# Editing a minibinder against ribosome-binding factor A

Target, ribosome-binding factor A from Candidatus Falkowbacteria (possibly one domain of the protein): MSRRIEQVNEMLRKEIALIIERELELPGVMVTVVKVDCARELDSARVWVSVLPDNQTGSALRRLRRQQGSIRYLLAKKVLLRRMPQLIFVFDDTEKRAAEVESISHDLTPA

Starting minibinder, 66 residues: SEELYRRLAGMTEEEFQQYVRNFLAEVDARPPESYSNEEIDDIIAHMEVWASVAEDLGFDLSFVSQ

Folding the sequences together gives this model.
């Protein structure tokens, strides 16, 4: 288990996504867990999320961070690991940056 | 902790499973958001020991994740 951090990352990604779906009640908001990246020491894991619609990203991240302990507890019950990392939620803005680039290019088109 | 590990590893599988059920019954009596961060850390530290004991001794914990 500990030698296969990539397998742990994918297991955590799937289980965290399910917990967020059940516990995070934001009507009309979709939170996607993009990836999980555990530190080598397994003391923390970065949880990269994307949020739709885009304008709800700040609200969703604040809710996730406030509930980190509850999410970690539910995760620990589900996966029963020898070491359960702390969860650090981070925003993945790849889709937002792509949209912004497309919009800027459109606006710069000569009349 | 090492002391908790030794205690649990010295149990039969049935005693170990009953210990886990009793602990979870107490913890699940309150919503998770009602626990402080320190309380959550302590609860998770217990579960980490359970996972170690179950893996090392082959005790079944599938009822926990159900």
């Amino acid at each position: 288990m500990s030698r296969r951090i990539e397998q742990v990352n994918e297991m955590l990604r799937k289980e965290i996504a399910l917990i967020i779906e059940r516990e995070l009640e934001l009507p009309g908001v979709m939170v996607t867990v993009v990836k999980v990246d555990c530190a080598r020491e397994l003391d923390s894991a970065r949880v990269w999320v994307s949020v739709l619609p885009d304008n709800q990203t700040g609200s969703a991240l604040r809710r996730l961070r406030r509930q980190q302990g509850s999410i970690r507890y539910l995760l620990a019950k589900k996966v029963l690991l020898r070491r359960m990392p702390q969860l650090i939620f981070v925003f993945d803005d790849t889709e937002k940056r792509a949209a912004e680039v497309e919009s800027i290019s459109h606006d710069l088109t000569p009349a | 902790s090492e002391e908790l590990y030794r205690r649990l590893a010295g149990m039969t599988e049935e005693e170990f499973q009953q210990y886990v059920r009793n602990f979870l019954a107490e913890v699940d009596a309150r919503p998770p958001e009602s626990y402080s961060n320190e309380e959550i850390d302590d609860i998770i530290a217990h579960m980490e020991v359970w996972a170690s004991v179950a893996e090392d001794l082959g005790f079944d914990l599938s009822f926990v994740s159900q």

The site consists of a helical stretch of the target from Gln67 to Lys78, a loop from Leu80 to Met84, and Gln86 on a strand. It mixes hydrophobic side chains (Tyr73, Leu74, Leu80, Leu81, Met84) with basic ones (Arg72, Lys77, Lys78, Arg82, Arg83). The binder's helix 3 lies along this surface, with helix 2 and two loops at its edges. Residues numbered 67 or higher always belong to the target.

Every structure and binding effect described here is a computational prediction, with no measurement behind it. Each design is made from, and compared with, the parent sequence, meaning the best sequence up to that point.

## Design 1: Val27Asn and Leu61Val

Our model suggests that Val27Asn with Leu61Val severely hinders recognition of the target. In helix 2, Val27 rests against the target's Tyr73, and asparagine trades that packing for a hydrogen bond involving the backbone. The shorter valine at loop position 61 still reaches Leu80, but binder Ala51 loses Leu81. Both edits remove hydrophobic surface, which may explain the loss, although their shares cannot be separated. Neither is kept.

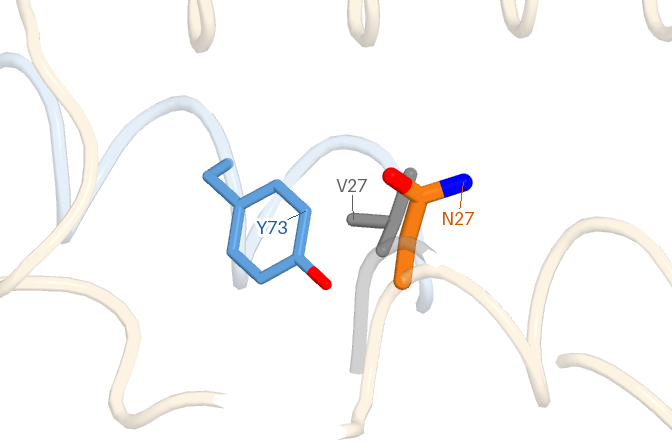
Val27Asn beside target Tyr73, with the old side chain in gray, the new one in orange and the target in blue. In every panel, a dashed line is a polar contact in that particular model; the text goes by what most predictions agree on, which may be fewer bonds.

## Design 2: Glu55Asp

Applied to this binder, Glu55Asp is predicted to be roughly neutral for binding. Glu55, in helix 3, lies against the target's Arg82 and forms a salt bridge with it. Aspartate does both despite being a methylene shorter, while binder Ala51 slips off Leu80. Either acid appears able to serve this arginine. The parent sequence is unchanged.

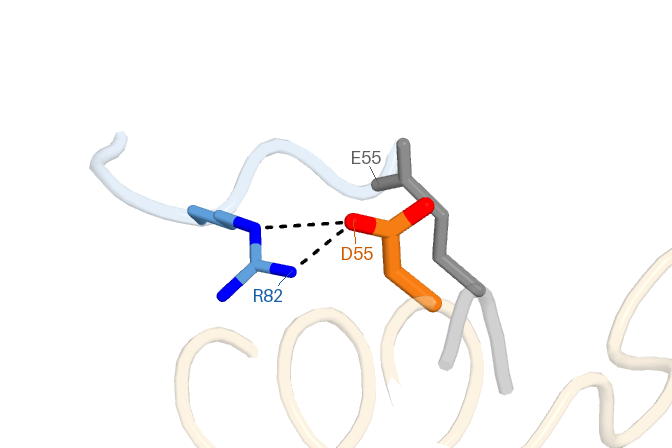
Glu55Asp with target Arg82.

## Design 3: Glu33Gln and Ser65Thr

The binder is altered by Glu33Gln and Ser65Thr, and its predicted grip on the target stays about as it was. Loop residue Glu33 has a backbone hydrogen bond with the target's Ser70, which glutamine only grazes. Near the C-terminus, threonine keeps Ser65's contact with Lys78, adds a backbone hydrogen bond to it and reaches Leu80. The changes may offset each other, or both may matter little. Neither is carried forward.

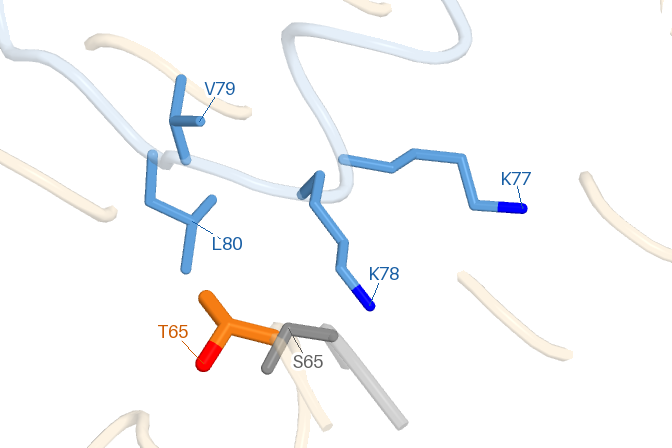
Ser65Thr with target Lys77, Lys78, Val79 and Leu80.

## Design 4: Leu24Glu and Ile44Phe

Predicted affinity following Leu24Glu and Ile44Phe falls far below that of the parent sequence. Leu24, in helix 2, has no stable contact with the target at this stage, whereas Ile44, in helix 3, nestles among Arg72, Tyr73, Ala76 and Met84. The edited binder cannot be placed reliably, so its contacts are unknown. A phenyl ring may be too large for that space, and a charge at position 24 may disturb the binder's own packing. Both edits are dropped.

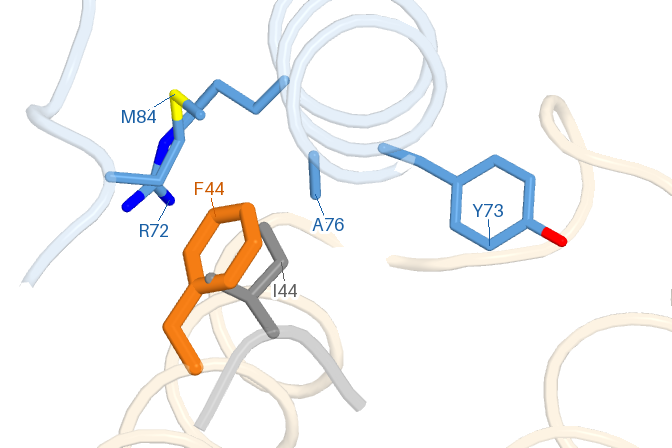
Ile44Phe with target Arg72, Tyr73, Ala76 and Met84.

## Design 5: Pro32Leu

Our model suggests that Pro32Leu enhances recognition of the target. Pro32, in the loop between helices 2 and 3, sits against the target's Ser70 and Tyr73. Leucine keeps both and extends to Leu74. Binder Leu24 now meets Tyr73 and Lys77, and Val64 meets Lys77, while Ala51 leaves Leu80 and Ser52 leaves Arg82. The longer hydrocarbon chain probably covers the hydrophobic face of the target helix more fully. This design becomes the parent sequence.

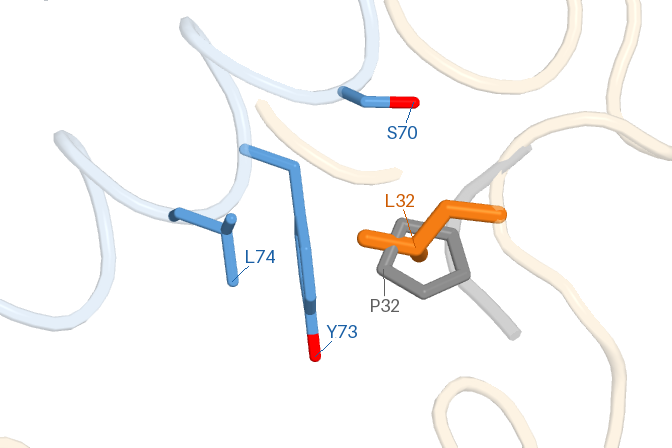
Pro32Leu with target Ser70, Tyr73 and Leu74.

## Design 6: Pro31Ala and Glu38Asp

Together, Pro31Ala and Glu38Asp are predicted to be about neutral for binding. Neither loop position 31 nor position 38 in helix 3 holds a lasting contact with the target, before or after editing. Binder Ser52 regains Arg82, to no evident benefit. A quiet result is reasonable for modest changes outside the contact surface, and the pair is not kept.

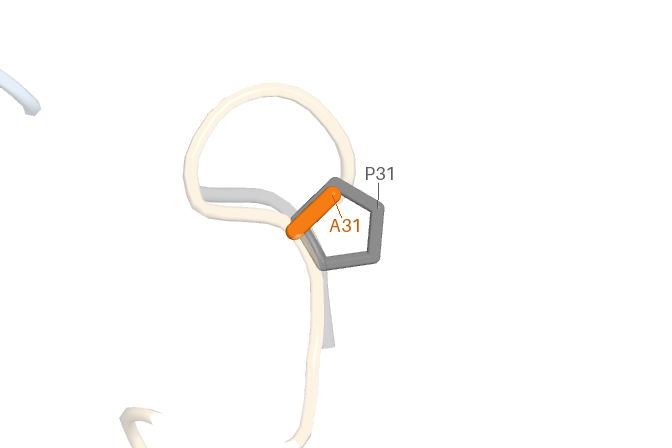
Pro31Ala, with no target residue near enough to draw.

## Design 7: Glu38Asp

With Glu38Asp alone, the binder's modelled grip is essentially unchanged. Both acids stay clear of the target, and the swap preserves charge. Read alongside design 6, this suggests that Pro31Ala also does little in this background. The parent sequence still carries only Pro32Leu.

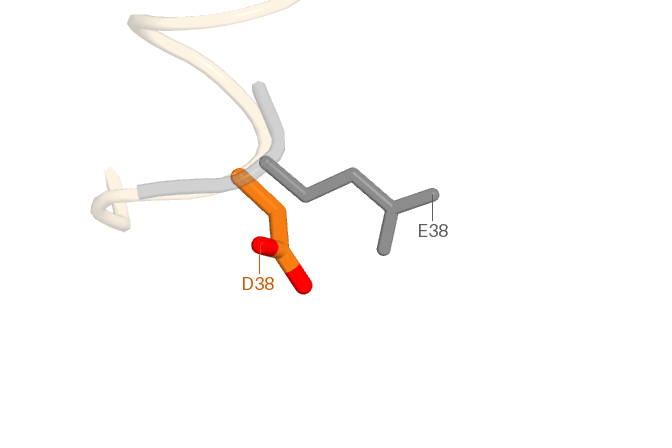
Glu38Asp, with no target residue close by.

## Design 8: Met47Lys and Glu55Val

Computed affinity decreases sharply following Met47Lys and Glu55Val. In the parent sequence, Met47 in helix 3 lies across the target's Tyr73, Ala76 and Lys77, and Glu55 pairs with Arg82. The model finds no trustworthy binding arrangement for the edited sequence. Lysine would bring a positive charge into a packed spot beside Lys77, and valine cannot form a salt bridge. Either could be responsible, and both are discarded.

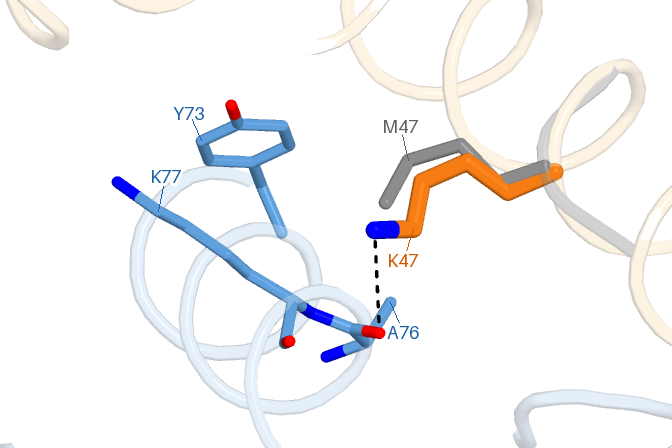
Met47Lys with target Tyr73, Ala76 and Lys77.

## Design 9: Asp28Leu and Leu32Lys

Our model suggests that Asp28Leu with Leu32Lys greatly hinders recognition of the target. Asp28, in helix 2, hydrogen-bonds to the target's Tyr73 and forms a salt bridge with Lys77. Leucine can do neither and merely brushes Lys77. Lys32 keeps Tyr73 and Leu74, gives up Ser70 and finds a salt bridge with the target's Glu23. Binder Leu24 loses Tyr73, while Ala51 and Ser52 return to Leu80 and Arg82. The new ion pair evidently does not rescue the design, and the parent sequence stands.

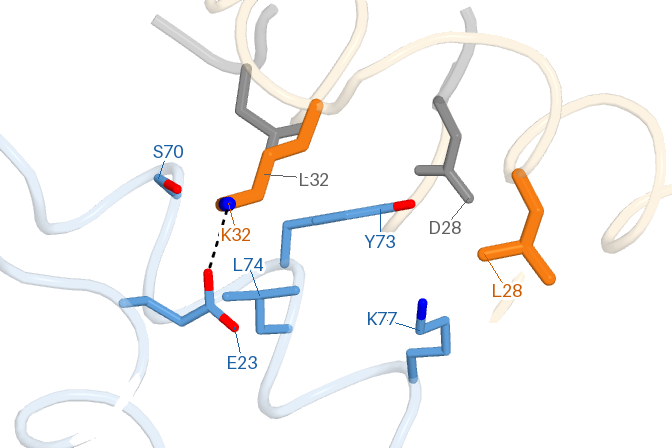
Leu32Lys and Asp28Leu with target Glu23, Ser70, Tyr73, Leu74 and Lys77.

## Design 10: Trp50Phe

Applied to this parent sequence, Trp50Phe is predicted to be detrimental to binding. Neither aromatic residue at this helix 3 position engages the target consistently, so the effect is presumably indirect. Along helix 3, binder Ile44, Ala51 and Ser52 pick up Ala76, Leu80 and Arg82, respectively. In helix 2, Leu24 loses Tyr73 and Lys77, and Asp28 loses its hydrogen bond to Tyr73. In this background, the smaller ring may shift how the two helices sit together. The edit is not kept.

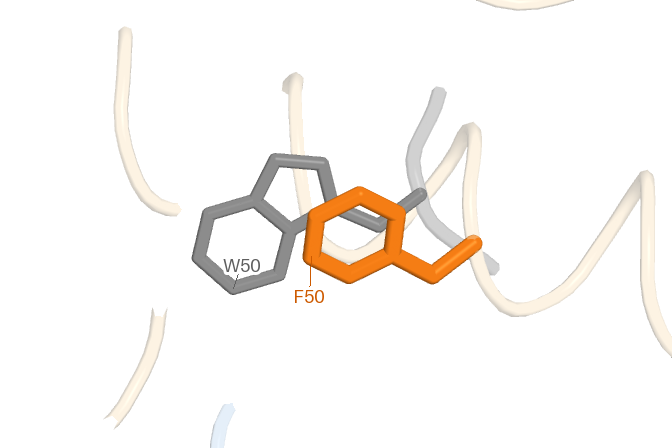
Trp50Phe, with no target residue within drawing range.

## Design 11: Glu48Val

The binder is altered by Glu48Val, and its predicted grip loosens. Glu48, in helix 3, lies along the target's Arg82, Arg83 and Met84 and accepts a hydrogen bond from the Met84 backbone. Valine still touches the arginines but loses Met84 altogether, and binder Leu61 leaves Leu80. A short, nonpolar side chain offers neither a hydrogen-bond acceptor nor a charge to complement this basic loop, which probably accounts for the decline. Glu48 stays.

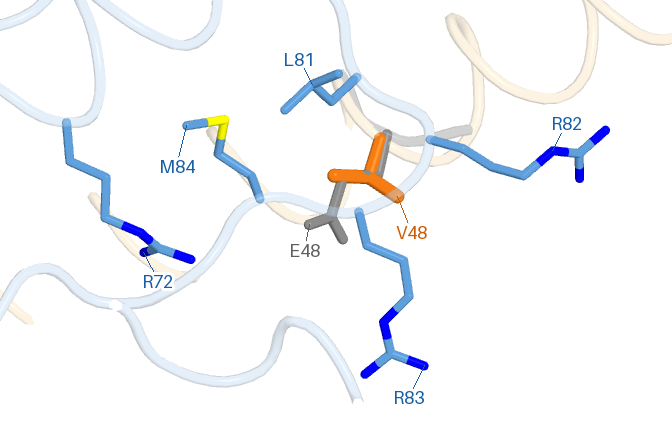
Glu48Val with target Arg72, Leu81, Arg82, Arg83 and Met84.

## Design 12: Glu48Lys

Relative to the parent sequence, predicted affinity drops steeply following Glu48Lys. Yet lysine lies along the same target residues as glutamate, and a hydrogen bond to the Met84 backbone is still modelled. Elsewhere, binder Ile44 loses Tyr73 and Leu61 loses Leu80, while Asp28 settles against Tyr73. Charge is the likely explanation: among these arginines, the acid fares best, neutral valine worse and the base worst. Similar contacts can therefore conceal very different electrostatics. The edit is dropped.

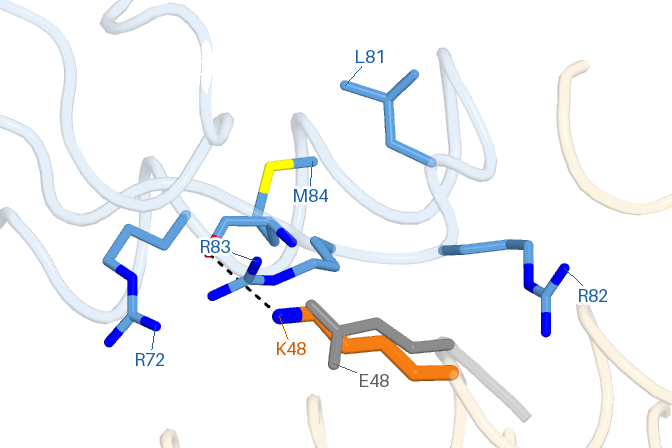
Glu48Lys with target Arg72, Leu81, Arg82, Arg83 and Met84.

## Design 13: Pro31Ala and Trp50Phe

Our model suggests that Pro31Ala with Trp50Phe enhances recognition of the target. Neither position makes a stable target contact in either form. Binder Asp28 adds packing against Tyr73 while retaining its hydrogen bond, Ala51 regains Leu80, and Leu24 loses Lys77.

Pro31Ala looked neutral earlier and Trp50Phe alone was unfavorable, so the gain belongs to the combination. A more flexible loop may accommodate the smaller ring, but the contacts do not establish this. Both edits join Pro32Leu in the new parent sequence.

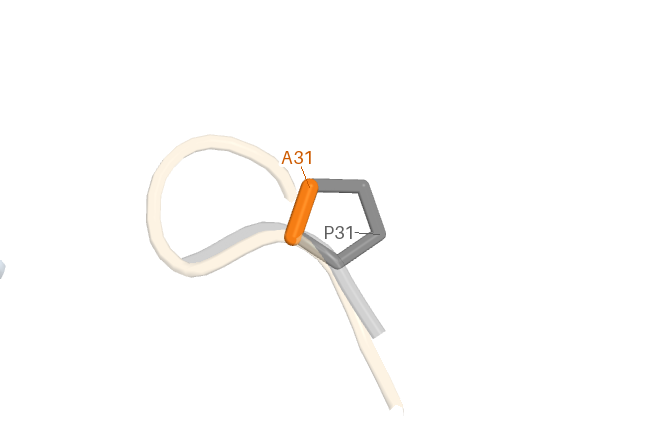
Pro31Ala, with no target residue near enough to show.

## Design 14: Glu33Ser and Glu55Asp

In this background, Glu33Ser with Glu55Asp is predicted to be close to neutral for binding. Glu33 now only skims the target's Gln67 and Ser70, and serine skims just Ser70, so there is little to lose. Asp55 again preserves the packing and salt bridge with Arg82, in agreement with design 2. Neither edit is adopted.

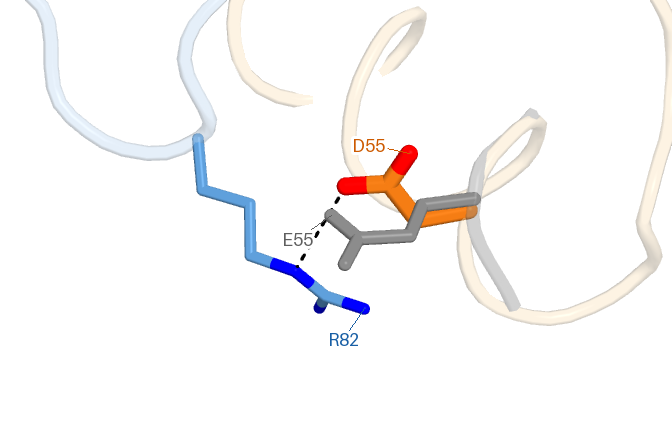
Glu55Asp beside target Arg82.

## Design 15: Glu33Ser and Ile40Leu

Glu33Ser and Ile40Leu leave the binder's computed grip much as it was. Ser33 has no lasting target contact here. Early in helix 3, Ile40 covers the target's Gly69, and leucine spreads further onto Ser70 and Tyr73. Binder Asn37 gains a hydrogen bond to the Gly69 backbone and Glu48 a salt bridge with Arg72, while Asp28 stops packing against Tyr73. The added contacts bring no clear advantage, so the parent sequence is retained.

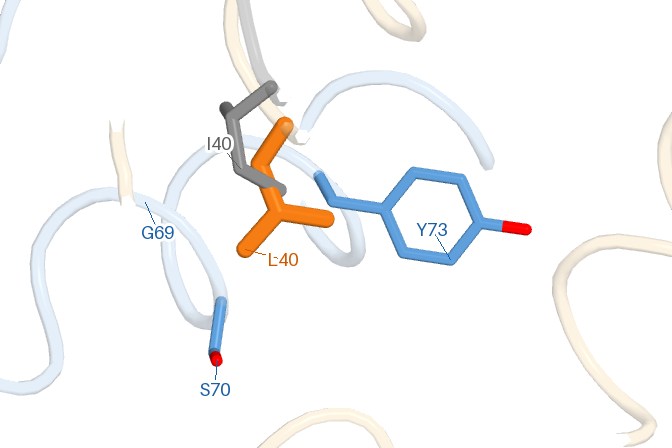
Ile40Leu with target Gly69, Ser70 and Tyr73.

## Design 16: Asp28Leu

Modelled affinity following Asp28Leu is far lower than that of the parent sequence. Aspartate packs against and hydrogen-bonds to the target's Tyr73 while pairing with Lys77, and leucine maintains none of this. Binder Leu24 also loses Tyr73, and Ala51 loses Leu81. The carboxylate appears to anchor helix 2 in a way hydrocarbon cannot. This edit could by itself account for design 9, leaving the effect of Leu32Lys unresolved. Asp28 stays.

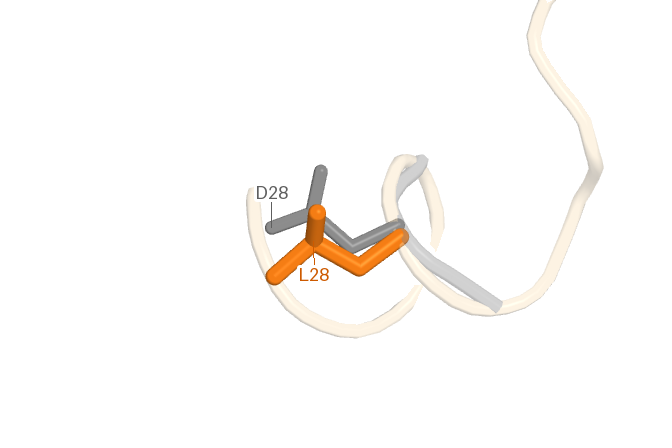
Asp28Leu, with the old binder laid onto the new pose and no target residue close enough to draw.

## Design 17: Leu61Ile

Our model suggests that Leu61Ile has little effect on recognition of the target. Loop residue Leu61 rests on the target's Leu80, which the differently branched isoleucine hardly reaches. Binder Ser65 gains hydrogen bonds to the backbones of Lys77 and Lys78, perhaps compensating for the lighter packing. The edit is not kept.

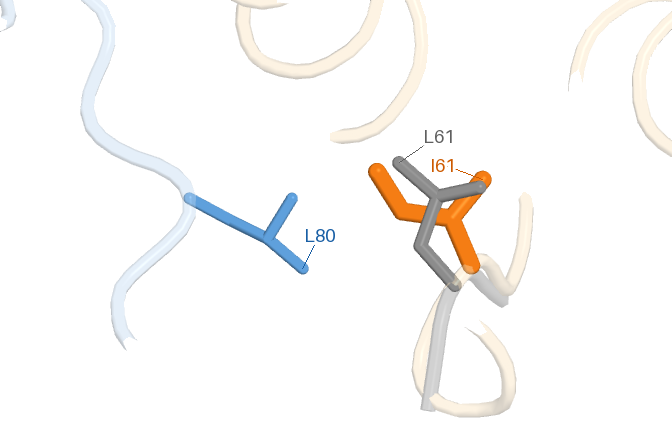
Leu61Ile with target Leu80.

## The resulting binder

The best sequence is design 13, carrying Pro31Ala, Pro32Leu and Trp50Phe: SEELYRRLAGMTEEEFQQYVRNFLAEVDARALESYSNEEIDDIIAHMEVFASVAEDLGFDLSFVSQ

It is predicted to bind far better than the starting design, and its interface is modelled with confidence.

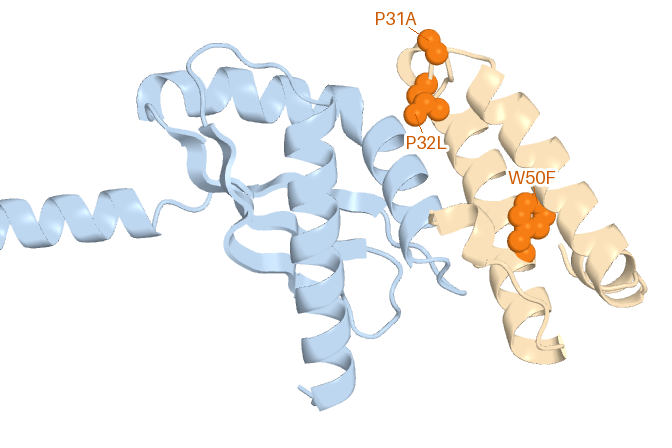
The final complex, with the target in pale blue, the binder in pale orange and side chains that differ from the start as orange spheres.

## What this target wants from a binder

The predictions favor hydrophobic cover around the target's Tyr73, supplied by binder Leu24, Val27, Leu32, Ile43, Ile44 and Met47. The clearest single gain is leucine at position 32, which also reaches Leu74. Ala51, Leu61 and Val64 provide further nonpolar packing around Leu80.

They also favor acids facing the target's basic residues. The evidence is strongest for Asp28, at Tyr73 and Lys77, and for Glu48, at the Arg82 to Met84 loop. Position 55 accepts either acid opposite Arg82. Asp41 and Asp56 pair with Arg72 and Arg82, respectively, but are untested.

Positions 33, 38, 40, 61 and 65 tolerate certain modest swaps without predicted gain. Away from the contact surface, Phe50 is favored only together with Ala31.

The predictions argue against replacing the acids at 28 or 48 with hydrophobic residues, and especially against lysine at 48. Asn27, Phe44 and Lys47 in the packed region, along with Glu24, Val55 and Val61, also warrant caution, although each appears only in an unfavorable pair.